# Binder design against methyltransferase type 11

The binder covers two neighboring patches on methyltransferase type 11 from Methanosphaerula palustris: a helix rich in aromatic side chains, and a hydrophobic loop bordered by basic residues. All structures and binding effects described here are computed rather than measured.

Target sequence: MLNKKLMPPSTKRDFDKAYNSFSHWMWSDVRIPKELKELAKATNSKTSLELGCGLGVFSTYMAEQGIKATGVDFSSVAIEKAKQRAAEKKNKPTFLVGDVTDLKIITEPFDVTFDVGCFHCLNEEDEKKYASEMHRLLKPGGTLLIWALRNSPSGIKLNAEHISRVFSEGFQLVDSRFSGRKIIIVASDWYWLTRSK

Starting design, a three-helix minibinder of 88 residues: MVTDKEAKEFFEDLFEALIELAKEKGIDQVTQEDAEKVIKQQMKKHFSENDPIDLDQLYKVMDDSIDELEEEEDEVLEELEKEAKKAN

Predicted starting complex, target first:
Amino acid sequence: MLNKKLMPPSTKRDFDKAYNSFSHWMWSDVRIPKELKELAKATNSKTSLELGCGLGVFSTYMAEQGIKATGVDFSSVAIEKAKQRAAEKKNKPTFLVGDVTDLKIITEPFDVTFDVGCFHCLNEEDEKKYASEMHRLLKPGGTLLIWALRNSPSGIKLNAEHISRVFSEGFQLVDSRFSGRKIIIVASDWYWLTRSK
Amino acid sequence: MVTDKEAKEFFEDLFEALIELAKEKGIDQVTQEDAEKVIKQQMKKHFSENDPIDLDQLYKVMDDSIDELEEEEDEVLEELEKEAKKAN
């Protein structure tokens, strides 16, 4: 674009739109985390489930690694866009509209499950429902990988103790790693949980 | 119009402001809302509310710089967490 003196003056509403777009862009982390790359490499598995997949960037990455990937999101608009973005891919993920606290539409468990920013939006009651669904949807010995902000959007202070308590039935927390989001400098962590028998 | 120099100055100031927030409050205590407030303040400082903001140029400058920033960012985050643990 070029500088035009004849353009109409911007308004506060134009600035607010630019701010909202920039803020959304900063929180939309489209770069594949090294932790997800590690999950994809470490698994002997052929199937993965992403909870809160949004536009499907990470599930598409998993499919490109040869994994049969499924992504679920509550937003039908996001799922429609995810399907459109993946339409030309040879090994495209399956994308489903669903509530992560009640995924009865899915009847078969996965080798791995992962969550980048979905779990931390849940209140305490829904965290328990989520844990129950993940136990059903993850094969014994499988890994659930969660990324979450320490000061969660739901108002819960998240840490390894909280995660261990929520997933105390049928899971073992086997690792946690501090991580910040790039340019935003906000405390977050990755949690690796293994489904116990 | 936003030049490469102006975009770089914006991101440098933004990064410094976010680091200062984390130092003052403790990174364990910084919320998403805190960070968004800093982002908005820096956008108002660097860009006029009455002029169009060239978001594509900002995205380009950040994408061009991201690999260099990753190592520095990881080191800064580790130091911030370490300092937050000492304050406890």

Each variant is made from the best design so far, the incumbent, and compared with it. Residues belong to the binder unless labeled as the target's.

## The aromatic helix and its neighboring loops

When L18M, E36N, F47L and E73K are modeled, the complex is stabilized. N36 keeps a hydrogen bond to target W27 and trades one with target Y19 for one with target S23. L47 settles against target F15, while M18 keeps target I185 but leaves target I184. K73 hydrogen-bonds to the backbone of target G180, whereas E73 bonded to that of target I183. No mutation can be credited alone, and all four carry forward.

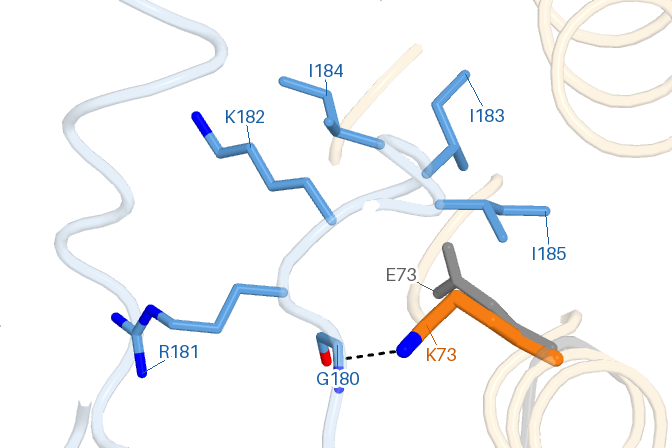
E73K beside target G180 to I185, with the old side chain gray, the new one orange and target residues blue. These views use one predicted model apiece and draw its polar contacts as dashes; the description keeps to bonds found in a majority of the models.

In the V30A, E49R variant, predicted binding is weaker than in the incumbent. A30 retains the backbone hydrogen bond to target N151, and R49 loses only a glancing contact with target S10. These small changes do not clearly explain the result.

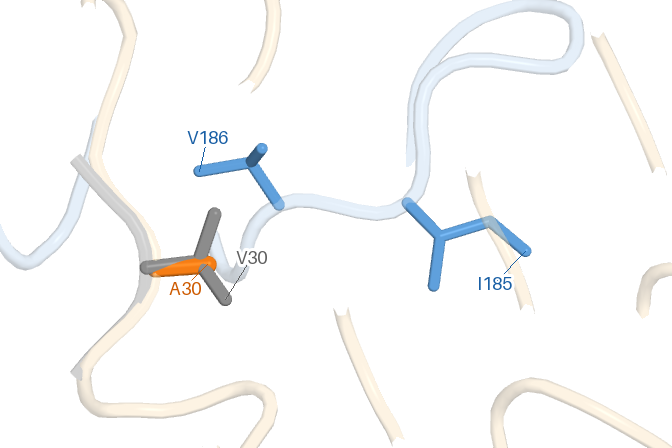
V30A near target I185 and V186.

Against the incumbent, F10M, N36T, M43L and E49D are predicted to make a poorer binder. M10 no longer rests on target F22, and L43 loses target A18. T36 lies against target Y19 without asparagine's hydrogen bonds to target S23 and W27. D49 reaches target S10, but thinner coverage of the aromatic helix may outweigh that gain.

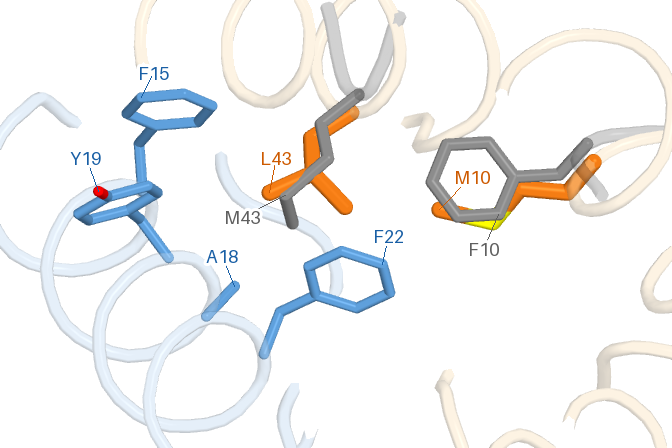
M43L and F10M with target F15, A18, Y19 and F22.

After D51G and Y59K, the binder is expected to bind more tightly. K59 stays on target W25 but gives up tyrosine's contact with target F22 and its hydrogen bonds to target S21. Position 51 has no lasting target contact either way. Glycine may let its loop relax, since nearby I53 now meets target F15, though the cause is uncertain. Both mutations join the incumbent.

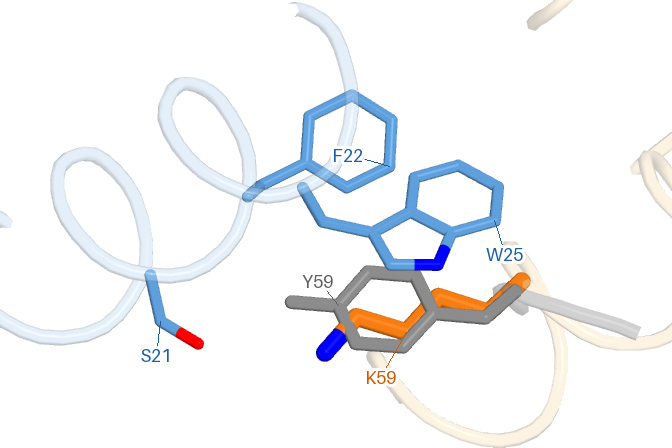
Y59K beside target S21, F22 and W25.

## The basic rim

Versus the incumbent, D54V with E81V is predicted to bind far worse. Position 54 remains out of contact. V81 still touches target F178 but cannot form glutamate's salt bridge with target R150, a plausible source of the loss. I27 also slips off target V186 and A187.

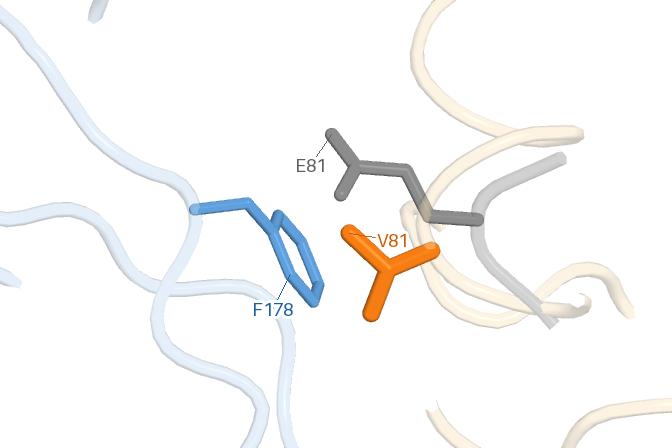
E81V near target F178, with the old binder laid onto the new pose.

Modeled next are F15R, T31M, E70G and K73L, which appear to impair binding severely. R15 abandons phenylalanine's hydrophobic contact with target I185, and G70 forfeits the salt bridge to target R31. Glycine may also weaken the binder's third helix. L73 keeps target I183 but loses hydrogen bonds to the target loop's backbone, while M31 stays on target N151.

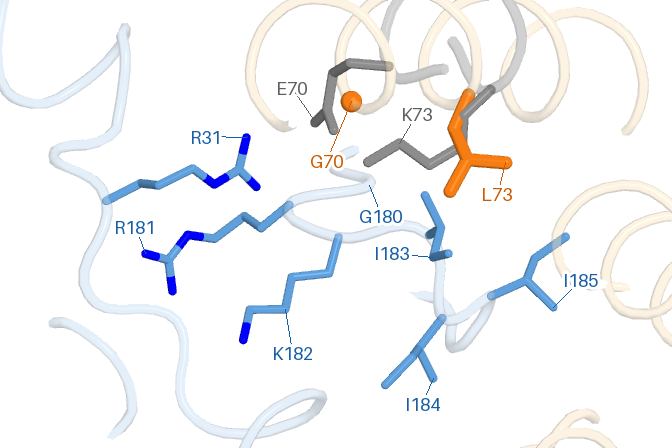
K73L and E70G with target R31 and target G180 to I185.

When D28N, K40R, K59E and I66L are modeled, the complex is strongly destabilized. N28 reduces the salt bridge with target R150 to a hydrogen bond, again suggesting that this arginine favors acidic partners. E59 remains on target W25 with its charge reversed. R40 adds a salt bridge to target D16 and L66 reaches target K182, but these gains do not rescue the variant.

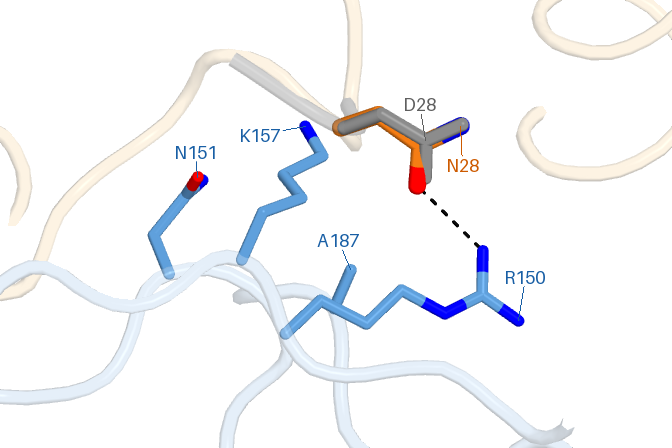
D28N among target R150, N151, K157 and A187.

## Hydrophobic surfaces on both patches

In the F10L, F11M, K40R, E78L variant, the computed association is weaker than in the incumbent. L10 and M11 both lose target F22, M11 only grazes target I183, and L78 loses a marginal contact with target F178. R40 again pairs with target D16 but also approaches the like charge of target K12. Lost packing between aromatic rings is a reasonable explanation.

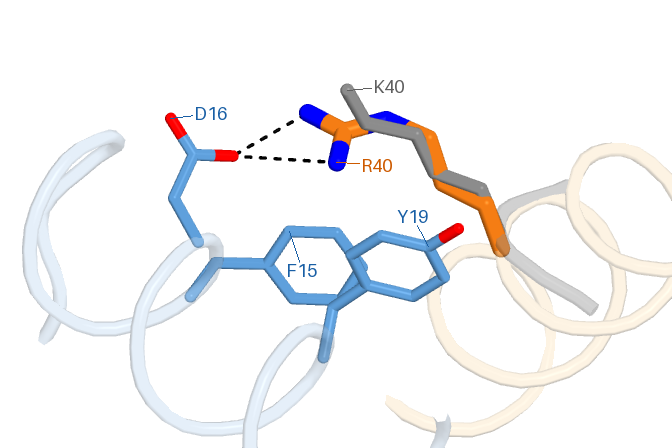
K40R beside target F15, D16 and Y19.

Against the incumbent, M18I and L77W are predicted to yield a poorer binder. Position 18 shifts from target I185 to target I184, and W77 keeps target F178 but loses target G180. Binder F15 and I27 also come away from target I185, so the new shapes may disturb the fit around this loop.

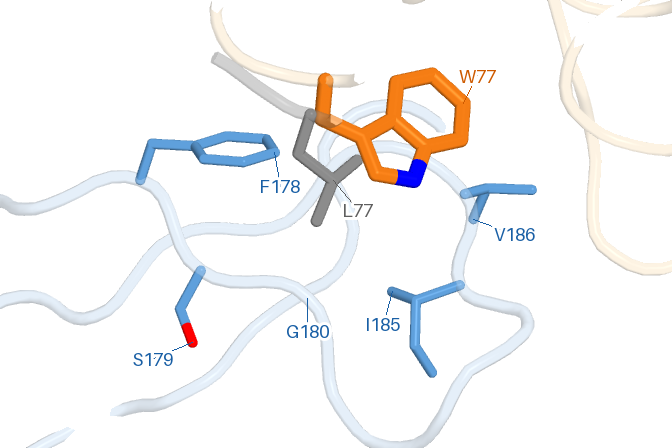
L77W with target F178, S179, G180, I185 and V186.

After K40A, I53F, E78F and E81L, the binder is expected to bind much more loosely. A40 and F53 both lose target F15, and F78 finds no lasting partner. L81, like valine earlier, preserves contact with target F178 while sacrificing the salt bridge to target R150. Hydrophobic contact alone seems insufficient at position 81.

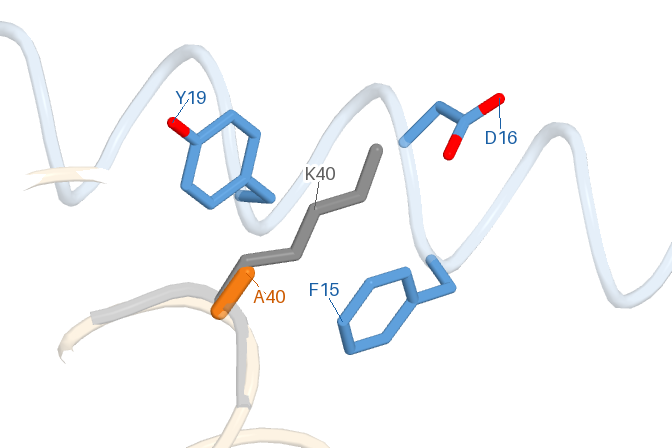
K40A beside target F15, D16 and Y19.

## Around the target's tryptophans

Versus the incumbent, the combination of L21N, M62Y, D64E and K73A is predicted to bind better. Y62 keeps target W25 and exchanges target M26 and I183 for target K182. Its ring may suit a site flanked by an indole and a lysine's long aliphatic chain. A73 keeps target I183 without lysine's hydrogen bonds, suggesting that they are dispensable. Neither N21 nor E64 contacts the target consistently. All four mutations carry forward.

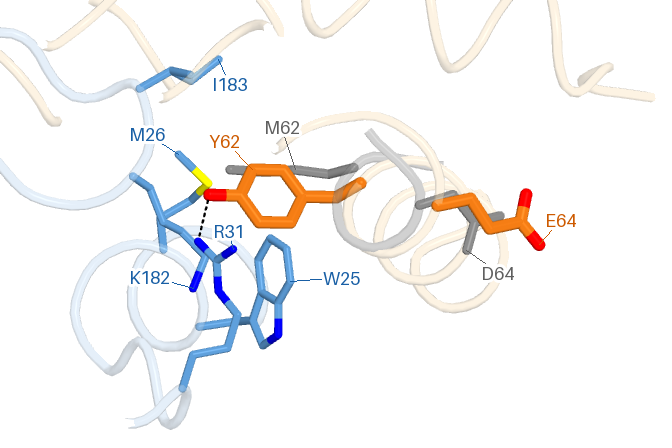
M62Y and D64E with target W25, M26, R31, K182 and I183.

Modeled here are N36Y and E81R, and they appear to impair binding. Y36 touches target S23 and makes a backbone hydrogen bond with target Y19, but loses the bond to target W27. R81 stays on target F178 while putting a positive charge beside target R150, probably turning attraction into repulsion.

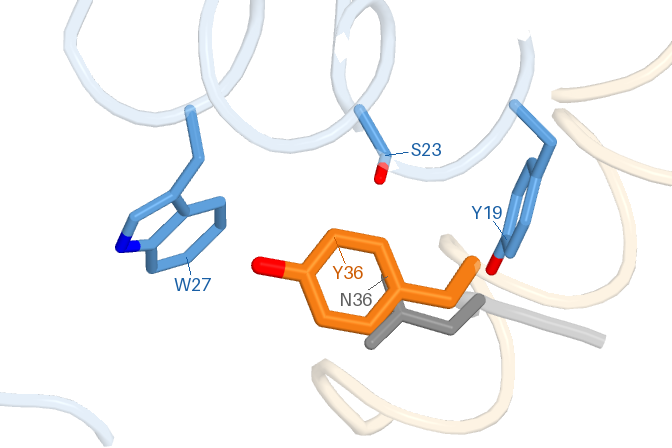
N36Y near target Y19, S23 and W27.

## The hydrophobic loop and its surroundings

When Q29L and L77A are modeled, the complex is destabilized. Position 29 only brushes the target before and after. A77 still meets target F178 but no longer reaches target I185, and D28 loses its bonds to target R150 and N151. Either the shorter side chain or a disturbed binder loop could be responsible.

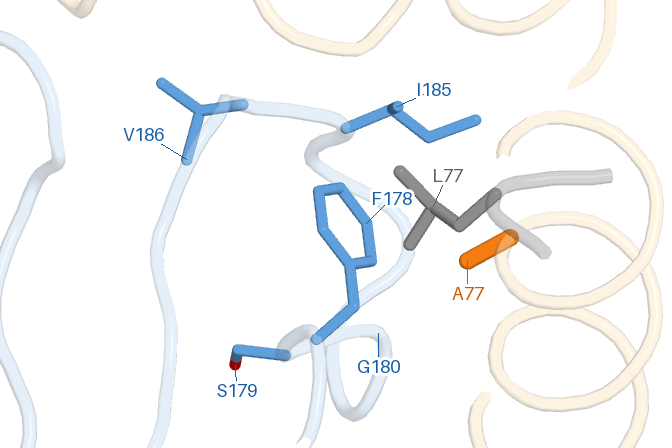
L77A with target F178, S179, G180, I185 and V186.

In the A22Y, L55F, K59W, L80M variant, predicted binding is far weaker than in the incumbent. Beforehand, A22 and L80 skim target I185, L55 rests on target A18 and F22, and K59 lies on target W25. The added aromatic bulk may crowd the interface, but the variant cannot be placed reliably on the target, so its contacts are unknown.

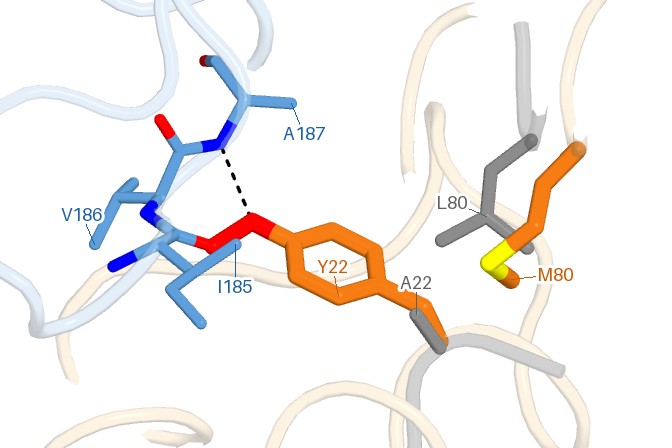
A22Y and L80M with target I185, V186 and A187.

Against the incumbent, F11V and L80F are predicted to give a poorer binder. F80 makes only slight contact with target I185, as leucine does. V11 loses target F22 and most of its contact with target I183. Methionine behaves similarly here, suggesting that the phenylalanine ring is better shaped to span the two patches.

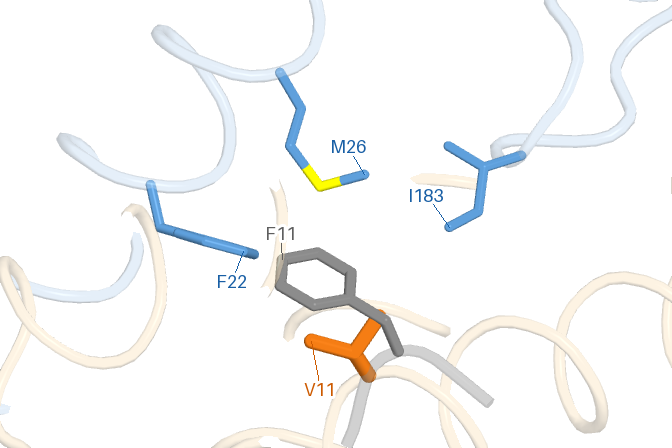
F11V among target F22, M26 and I183.

## The whole interface

The best design carries L18M, L21N, E36N, F47L, D51G, Y59K, M62Y, D64E and E73A relative to the start. It is predicted to bind far better than the starting design, and its interface is modeled with confidence.

Final sequence: MVTDKEAKEFFEDLFEAMIENAKEKGIDQVTQEDANKVIKQQMKKHLSENGPIDLDQLKKVYDESIDELEEEADEVLEELEKEAKKAN

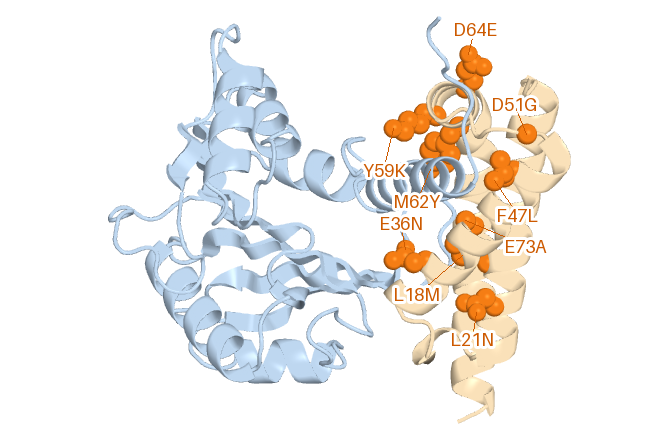
The final complex, with the target pale blue, the binder pale orange and side chains that differ from the start as orange spheres.

Every variant combines mutations, so preferences at single positions remain inferences. On the aromatic helix, the predictions favor F10 and F11 against target F22, supported by hydrophobic I39, M43, L55 and L58. They also favor a small hydrogen-bonding residue, N36, at target W27, with K59 and Y62 on target W25. Over the target's I183 to V186 loop, they favor nonpolar binder residues F15, M18, I27 and L77, while alanine suffices at position 73. At the rim they favor acids: D28 and E81 for target R150, and D67 and E70 for target R31.

The changes to avoid, by these predictions, are neutralizing or reversing the charge at positions 28, 70 and 81, removing the rings at 10, 11 and 15, making position 77 much larger or smaller, and adding several bulky aromatics to the interface at once.